# Reading a minibinder's interface with a Pseudomonas DUF1652 protein

Our target was a DUF1652 domain-containing protein from Pseudomonas, and the sequence used may be a single domain of it. The site combined helical surfaces with neighboring loops, including the very beginning of the chain.

Here is the target: MFLSALELRNIIESSFLPKRCECTLSPDLSMTVKIYADGQTDQLDLMVTGIDASGLNGCREINELIAQLRSRQRHVEVEPPSMLGKAL

And here is the starting minibinder, 74 residues long: SSLDEELGELLREMAKYSGDFRELAEAMEREGRLNRVERIIAKTLAERLKKETAGDPEVEGIAERLIEILEALQ

Modelled complex:
């Protein structure tokens, strides 16, 4: 399976609705996903950088990415912020 | 449900013509349904296929029915 950059971004962003999600894909296929807090467009619940989008070649890989992003959302909400690096 | 059964049949049929649908057909066979992410992917692929096959009414018809079912499952 292959998807255009626009299609991939839309799929990822739509998967988190109603939460606002911004997916950015660089020319080198490095992906950044920002998931915003409810009710505030400036605050992030999660930001993940350095995702290798070249490996997102099928349904399974996209499902796994989204599952990992959802898992990190839950982890960030539980774990104290002072112990985490840039992902907070 | 009968929509999930029809979706599975259409995905298997489409997978014979386009390898892009194979993983979706397999997921449907394993789980009896598509999850939300998979439904979003399926709709995206079906809409692209509909545009790319405007000269083939059989394939276009299958793509249109897939989209109709996916929208009903929302």

Every structure was modeled, and every verdict on binding was a prediction drawn from those models, with nothing measured. Each trial made one mutation in the working design, meaning the best binder so far, and was judged against it.

At the outset, the binder's helix 3 supplied most of the interface, lying across target residues that included Glu7, Ile11, Ser14 and Asn63. Its helix 2 met the target around Gly58 and Cys59.

## Trial 1: Leu66Ala

When Leu66Ala was applied to the binder, predicted binding went up. This position lay in helix 4, where neither leucine nor alanine had a lasting contact with the target, so the contacts leave the gain unexplained. Ala66 joined the working design.

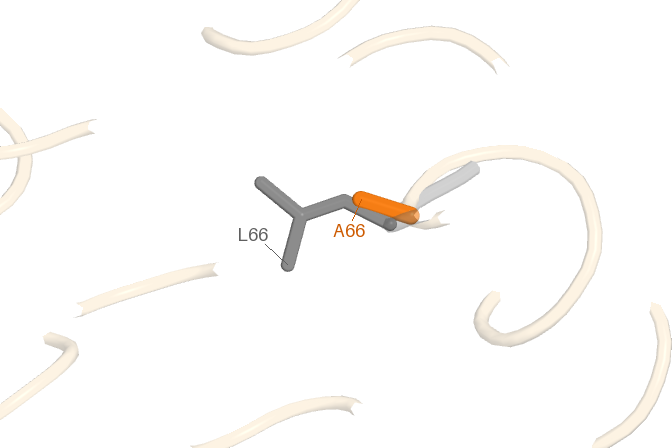
Leu66Ala, with no target residue near enough to draw; close-ups show the old side chain in gray, the new one in orange and any target residues in blue. In every panel, a dashed line is a polar contact in that particular model; the text goes by what most predictions agree on, which may be fewer bonds.

## Trial 2: Thr44Met

In terms of modeled binding, Thr44Met made the binder far inferior to the working design. Threonine, in helix 3, rested against the target's Glu7 and Ile11, and methionine touched the same residues. The partners alone therefore don't explain the drop, though the longer side chain may have fitted poorly between such close surfaces. Thr44 stayed.

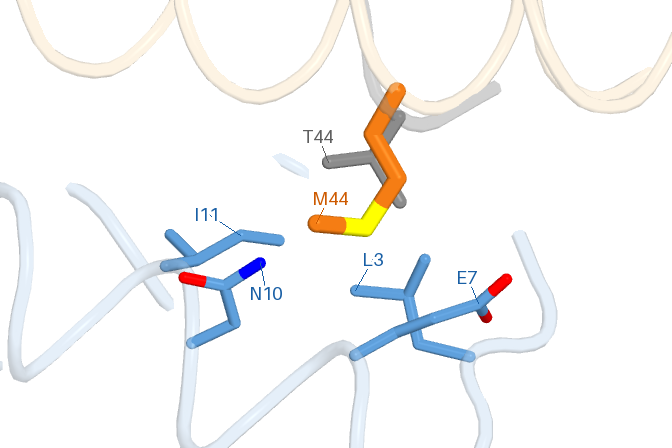
Thr44Met beside target residues Leu3, Glu7, Asn10 and Ile11.

## Trial 3: Asp20Glu

Consider Asp20Glu, which was predicted to worsen binding. Aspartate in helix 2 leaned on the target's Phe2, whereas glutamate only grazed it, although binder Arg48 gained packing against target Glu7. The charge was unchanged, so the extra methylene group probably placed the side chain less well. Asp20 was retained.

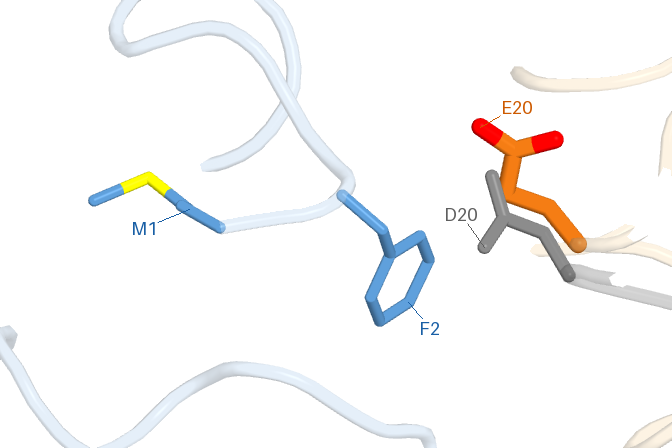
Asp20Glu with the target's Met1 and Phe2.

## Trial 4: Glu64Gln

With Glu64Gln present, the binder's computed grip on the target held about steady. Neither side chain engaged the target from this helix 4 position, which may be why removing the negative charge mattered so little. The mutation was not carried forward.

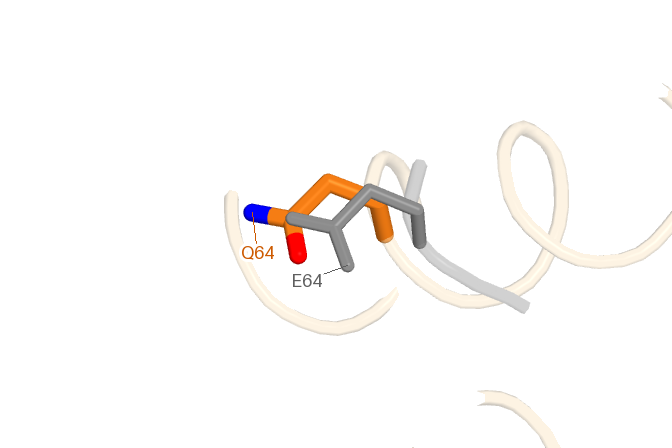
Glu64Gln, with no target residue close enough to show.

## Trial 5: Leu45Gln

Predicted binding strength for the Leu45Gln variant was far lower than for the working design. Leucine in helix 3 had only brushed the target's Phe2 and Leu3. Glutamine made a hydrogen bond to the Phe2 backbone, and binder Ile41 also reached Phe2.

But look along the helix: binder Ile41 lost target Ile11, binder Ile40 lost target Ser14, and binder Arg36 lost its bond to the backbone of target Leu17. The new polar contact may have come at the cost of the helix's overall seating. Glutamine was set aside.

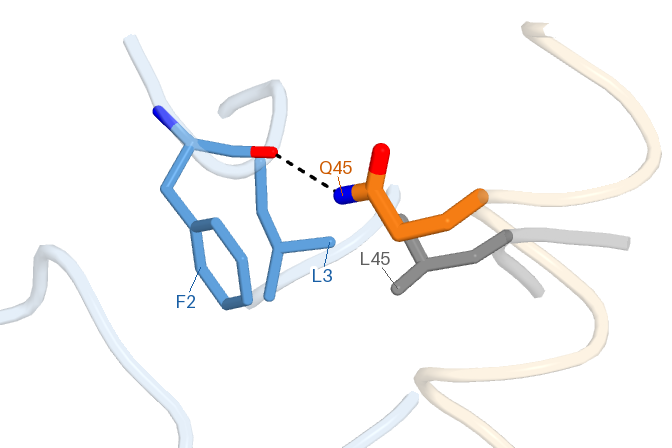
Leu45Gln next to the target's Phe2 and Leu3.

## Trial 6: Thr44Leu

When Thr44Leu was applied, modeled binding went down sharply. Leucine kept threonine's contact with target Glu7 but lost Ile11. Binder Glu23 gave up its packing against target Cys59 and its bond to the Arg60 backbone, while binder Arg36 traded its bond to target Leu17 for contact with Ser14. As with methionine, added bulk is a plausible cause, and threonine remained.

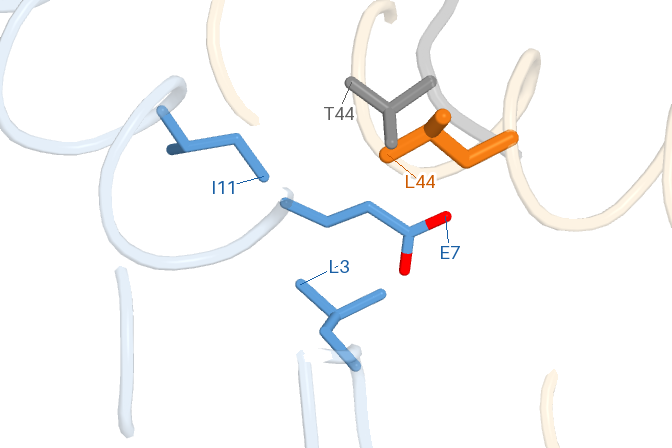
Thr44Leu among target residues Leu3, Glu7 and Ile11.

## Trial 7: Glu31Asn

As for binding the target, Glu31Asn was predicted to leave the binder on par with the working design. This helix 2 position had no persistent partner on the target, either as an acid or as a shorter, neutral amide. The working design kept Glu31.

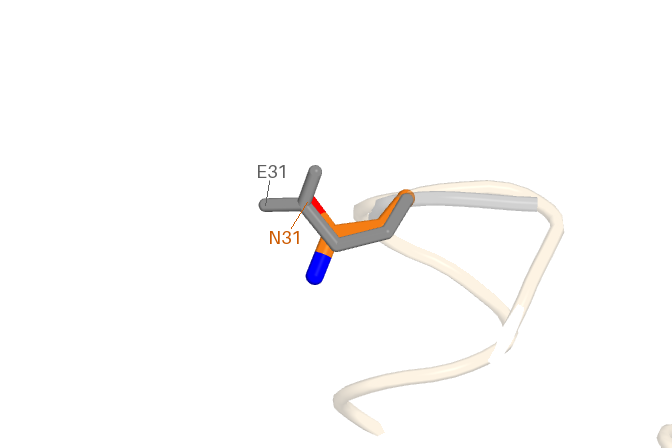
Glu31Asn, with no target residue within drawing range.

## Trial 8: Arg48Val

Consider Arg48Val, which greatly worsened computed binding. From helix 3, arginine formed a salt bridge with target Glu7 and a hydrogen bond to the backbone of target Phe2. Valine, short and uncharged, could supply neither and touched target Met1 instead. Binder Asp20 also lost contact with Phe2. A nonpolar contact was apparently a poor substitute, and Arg48 stayed.

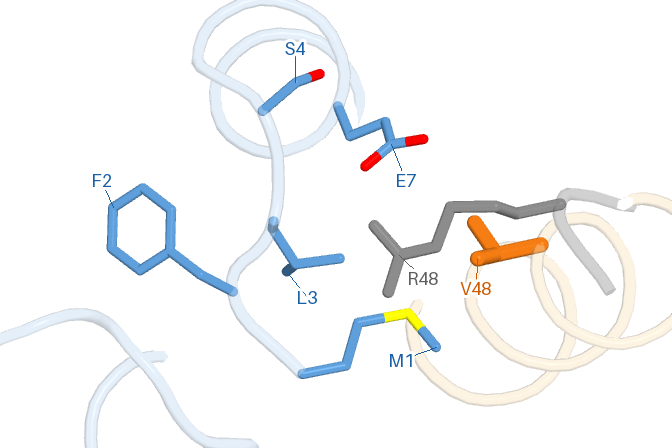
Arg48Val with target residues Met1 through Ser4 and Glu7.

## Trial 9: Arg48Lys

With Arg48Lys in place, the binder's hold was expected to loosen. Lysine preserved the salt bridge to target Glu7 but missed the backbone of target Phe2. The penalty was smaller than with valine, suggesting that positive charge did part of the job and that arginine's broad, hydrogen-bonding guanidinium group added something more. Arginine was again retained.

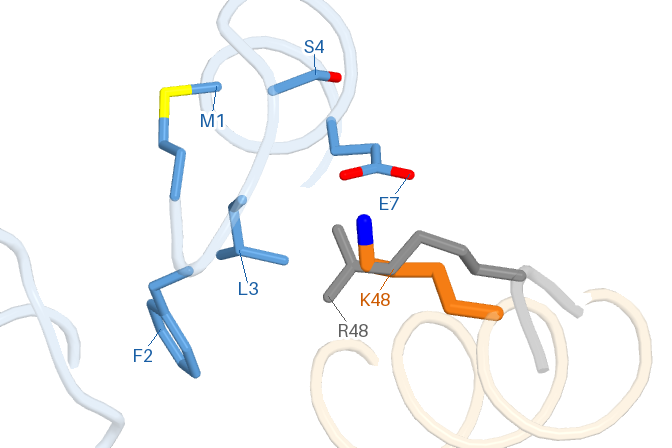
Arg48Lys with the target's Met1, Phe2, Leu3, Ser4 and Glu7.

## Trial 10: Leu45Val

Modeled binding strength for the Leu45Val variant was higher than for the working design. Where leucine had skimmed the target's Phe2 and Leu3, valine skimmed only Leu3. The gains appeared nearby: binder Asp20 and Ile41 both met target Met1, and Asp20 exchanged its packing against Phe2 for a hydrogen bond to that residue's backbone.

A compact nonpolar side chain may have let the target's N-terminus settle more comfortably than leucine or glutamine did. Val45 joined Ala66 in the working design.

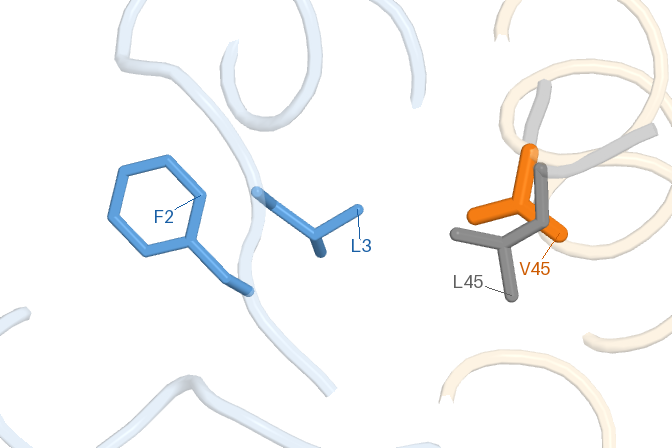
Leu45Val alongside target residues Phe2 and Leu3.

## Trial 11: Arg36Pro

When Arg36Pro was introduced, predicted binding went down. Arginine, at the start of helix 3, donated hydrogen bonds to the backbone of target Ser14 and Leu17, although it sat near the likewise positive target Arg70. Proline made no lasting contact, and binder Val37 lost touch with target Asn63. Those losses presumably outweighed any relief from repulsion, and the mutation was dropped.

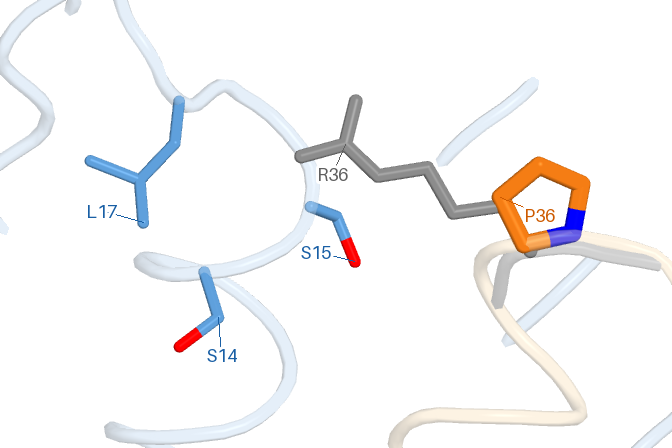
Arg36Pro near the target's Ser14, Ser15 and Leu17.

## Trial 12: Ile40Val

In terms of computed binding, Ile40Val left the binder far inferior to the working design. Isoleucine in helix 3 covered the target's Ile11, Ser14 and Ser15. Valine, just one carbon smaller, no longer reached Ser15, and binder Asp20 lost its bond to the target's Phe2 backbone. This patch seemed to need isoleucine's full reach, and Ile40 stayed.

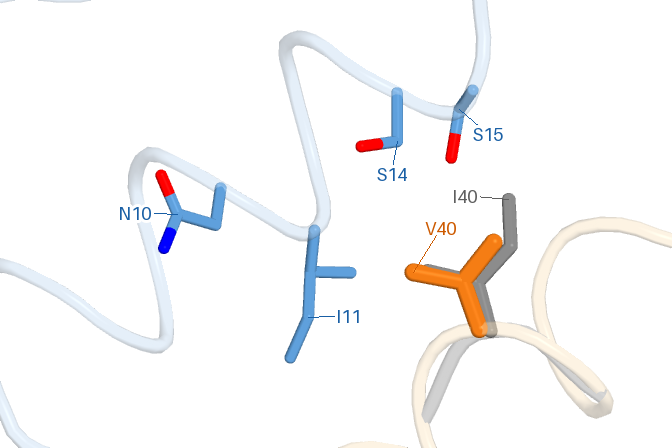
Ile40Val facing target residues Asn10, Ile11, Ser14 and Ser15.

## Trial 13: Ile41Tyr

Now consider Ile41Tyr, which was predicted to make binding much worse. Isoleucine in helix 3 nestled among the target's Met1, Ile11, Cys59 and Ile62, a largely hydrophobic cluster. Tyrosine lost Met1, kept the others and added Leu3 and Gly58, while binder Glu38 gained contact with Cys59.

However, binder Glu23 stopped packing against target Gly58 and Cys59, and binder Asp20 lost its bond to target Phe2. The large ring may have wedged helix 2 away. Isoleucine was kept.

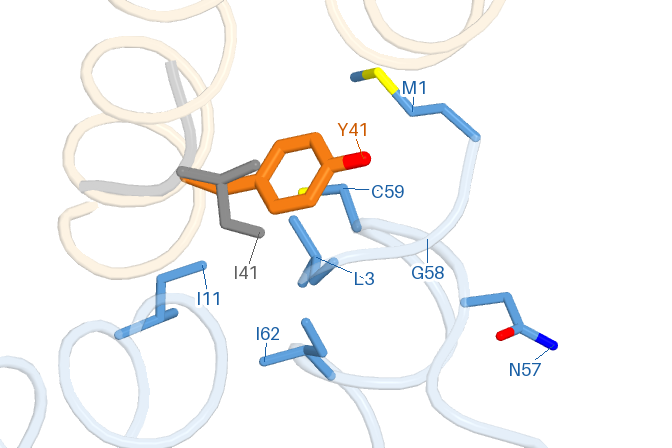
Ile41Tyr amid target residues including Met1, Leu3, Ile11, Gly58, Cys59 and Ile62.

## Trial 14: Glu23Thr

With Glu23Thr present, the binder's modeled hold loosened greatly. Glutamate reached from helix 2 to lie against target Gly58 and Cys59 and hydrogen-bond to the backbone of Cys59 and Arg60. Threonine scarcely reached Cys59, and binder Asn35 lost its bond to target Asn63.

A carboxylate suits the exposed backbone amides at the start of a helix, which probably made glutamate worthwhile even near the target's negative Glu61. Glu23 remained.

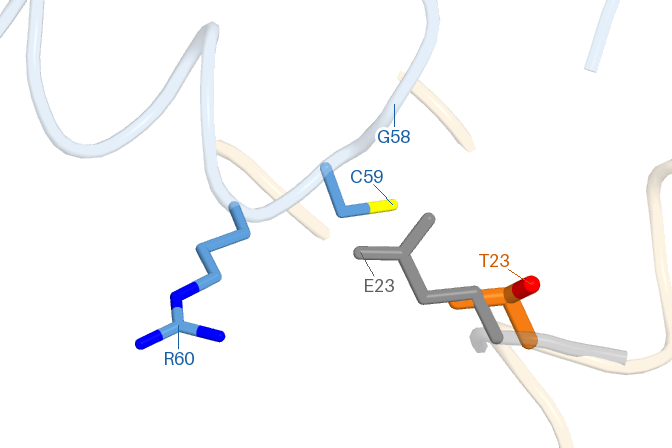
Glu23Thr beside the target's Gly58, Cys59 and Arg60.

## Trial 15: Ile41Leu

Computed binding strength for the Ile41Leu variant was far lower than for the working design. Leucine kept target Met1 and Cys59 and picked up Leu3, but let go of Ile11 and Ile62. The binder's Asp20 and Glu23 lost their bonds to target Phe2 and Arg60, respectively, and its Val37 parted from target Asn63.

Leucine and isoleucine are isomers, so this result, taken with tyrosine's, suggests that the cluster was selective for shape. Ile41 stayed.

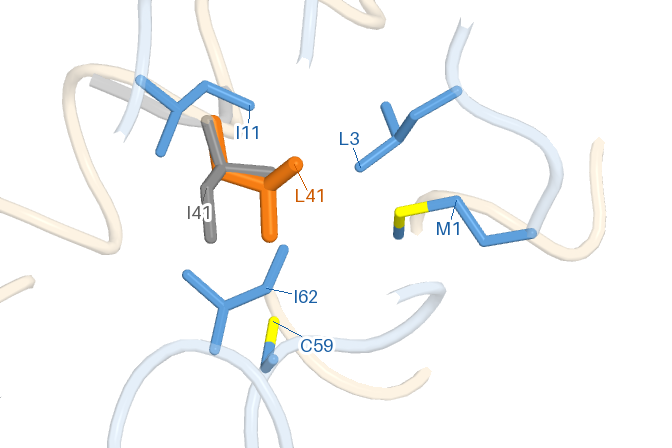
Ile41Leu with target residues Met1, Leu3, Ile11, Cys59 and Ile62.

## Trial 16: Thr44Trp

When Thr44Trp was applied, predicted binding fell steeply. Tryptophan retained the contacts with target Glu7 and Ile11 and added Asn10. Meanwhile, binder Arg48 lost its packing against Glu7, and binder Asp20 lost its bond to target Phe2.

Methionine, leucine and tryptophan together pointed to limited room here. All of them also removed threonine's hydroxyl and beta branch, however, so we can't single out size. Thr44 was retained.

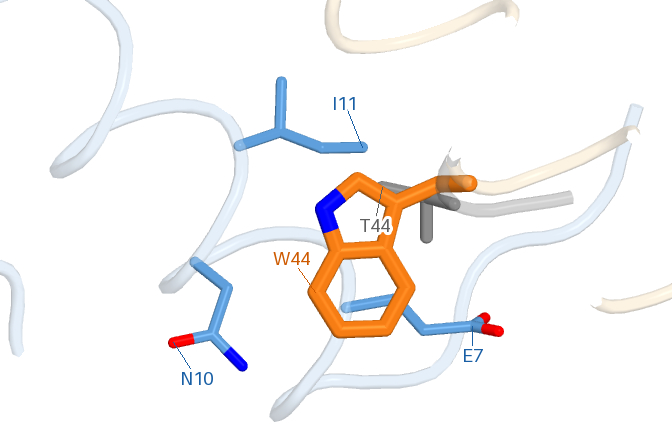
Thr44Trp against the target's Glu7, Asn10 and Ile11.

## Trial 17: Glu38Asn

In terms of predicted binding, Glu38Asn made the binder superior to the working design. Glutamate in helix 3 had hydrogen-bonded to target Asn63. Asparagine kept that bond and also settled against target Cys59, while binder Arg36 gained a bond to the backbone of target Ser15. The shorter, neutral amide may have allowed a closer fit, though length and charge changed together. Asn38 was carried forward with Val45 and Ala66.

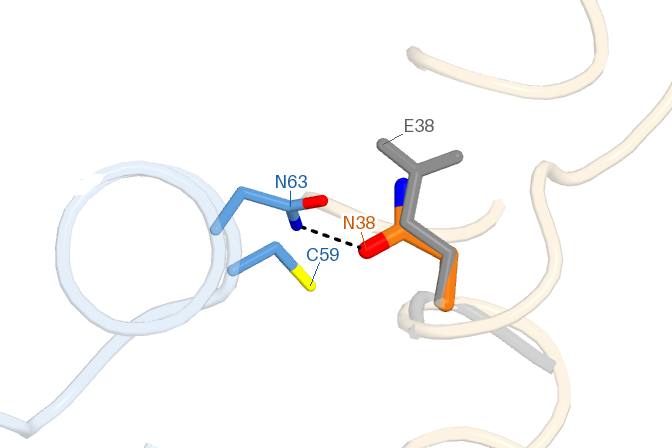
Glu38Asn with target residues Cys59 and Asn63.

## Trial 18: Tyr17Glu

Consider Tyr17Glu, which worsened modeled binding by a wide margin. Neither residue made a sustained contact with the target from helix 1. Yet binder Glu23 lost its packing against target Gly58 and Cys59, along with its bond to the Cys59 backbone. The effect was presumably indirect, perhaps because tyrosine helped the binder's own fold position helix 2. Tyr17 stayed.

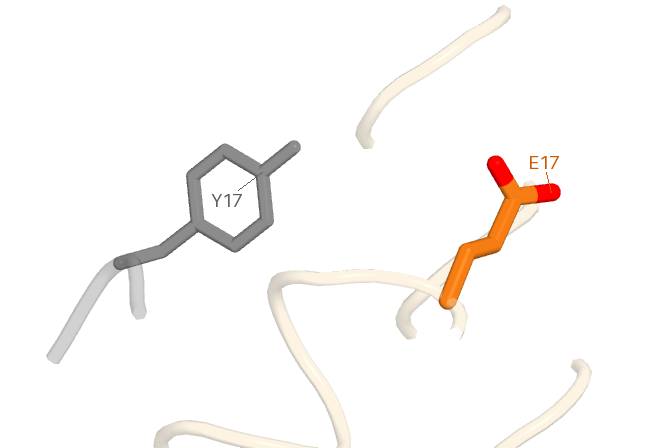
Tyr17Glu, with the old binder laid onto the new pose and no target residue near enough to draw.

## Trial 19: Arg36His

With Arg36His in place, the binder's grip was expected to hold about level. Arginine had bonded to the backbone of target Ser14, Ser15 and Leu17 while sitting close to the positive Arg70. Histidine gave up those bonds, rested against Ser15 and made Arg70 a hydrogen-bond partner. Unlike proline, it offered new interactions, which apparently balanced the losses. The working design kept Arg36.

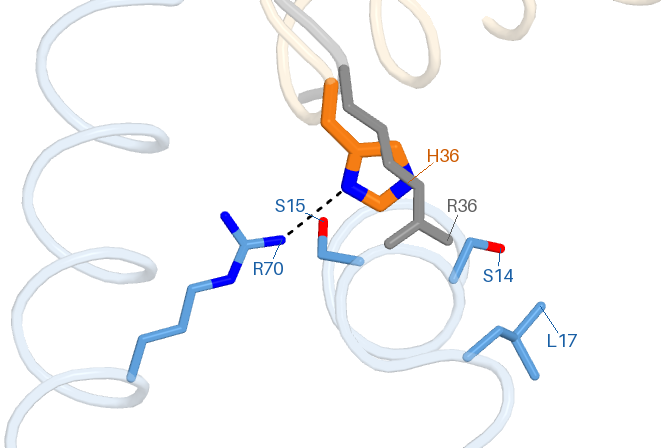
Arg36His near the target's Ser14, Ser15, Leu17 and Arg70.

## Glu38Asn/Leu45Val/Leu66Ala together

The best design in the series carried Glu38Asn/Leu45Val/Leu66Ala. It was predicted to bind far better than the starting design, and its interface was modeled with confidence.

Here is its sequence: SSLDEELGELLREMAKYSGDFRELAEAMEREGRLNRVNRIIAKTVAERLKKETAGDPEVEGIAERAIEILEALQ

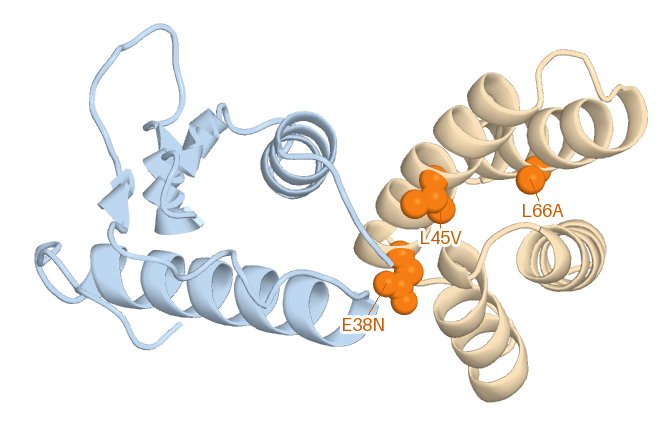
The whole final complex, with the target in pale blue, the binder in pale orange and the side chains changed by Glu38Asn/Leu45Val/Leu66Ala as orange spheres.

## What this target wants from a binder

The predictions favored a closely fitted center on the binder's helix 3. That meant isoleucine at 40 over the target's Ile11, Ser14 and Ser15, isoleucine at 41 among its Met1, Ile11, Cys59 and Ile62, and a small threonine at 44 against its Glu7 and Ile11. Beside them, compact valine was preferred at binder position 45.

Around that center, they favored polar side chains of suitable reach. Binder Glu23 met the backbone of target Cys59 and Arg60, binder Arg48 linked target Glu7 and the Phe2 backbone, and binder Asn38 paired with target Asn63. In the binder, aspartate was preferred to glutamate at 20, and either arginine or histidine served at 36. Its Leu24, Asn35 and Val37 also touched the target but were never varied.

The models argued against enlarging binder position 44, shortening 40, reshaping 41, placing glutamine at 45, or stripping the polar interactions from 23, 36 and 48. Away from the interface, they favored alanine over leucine at 66 and tyrosine over glutamate at 17. Above all, they tended to favor side chains that fitted their own patch while leaving the rest of the interface seated.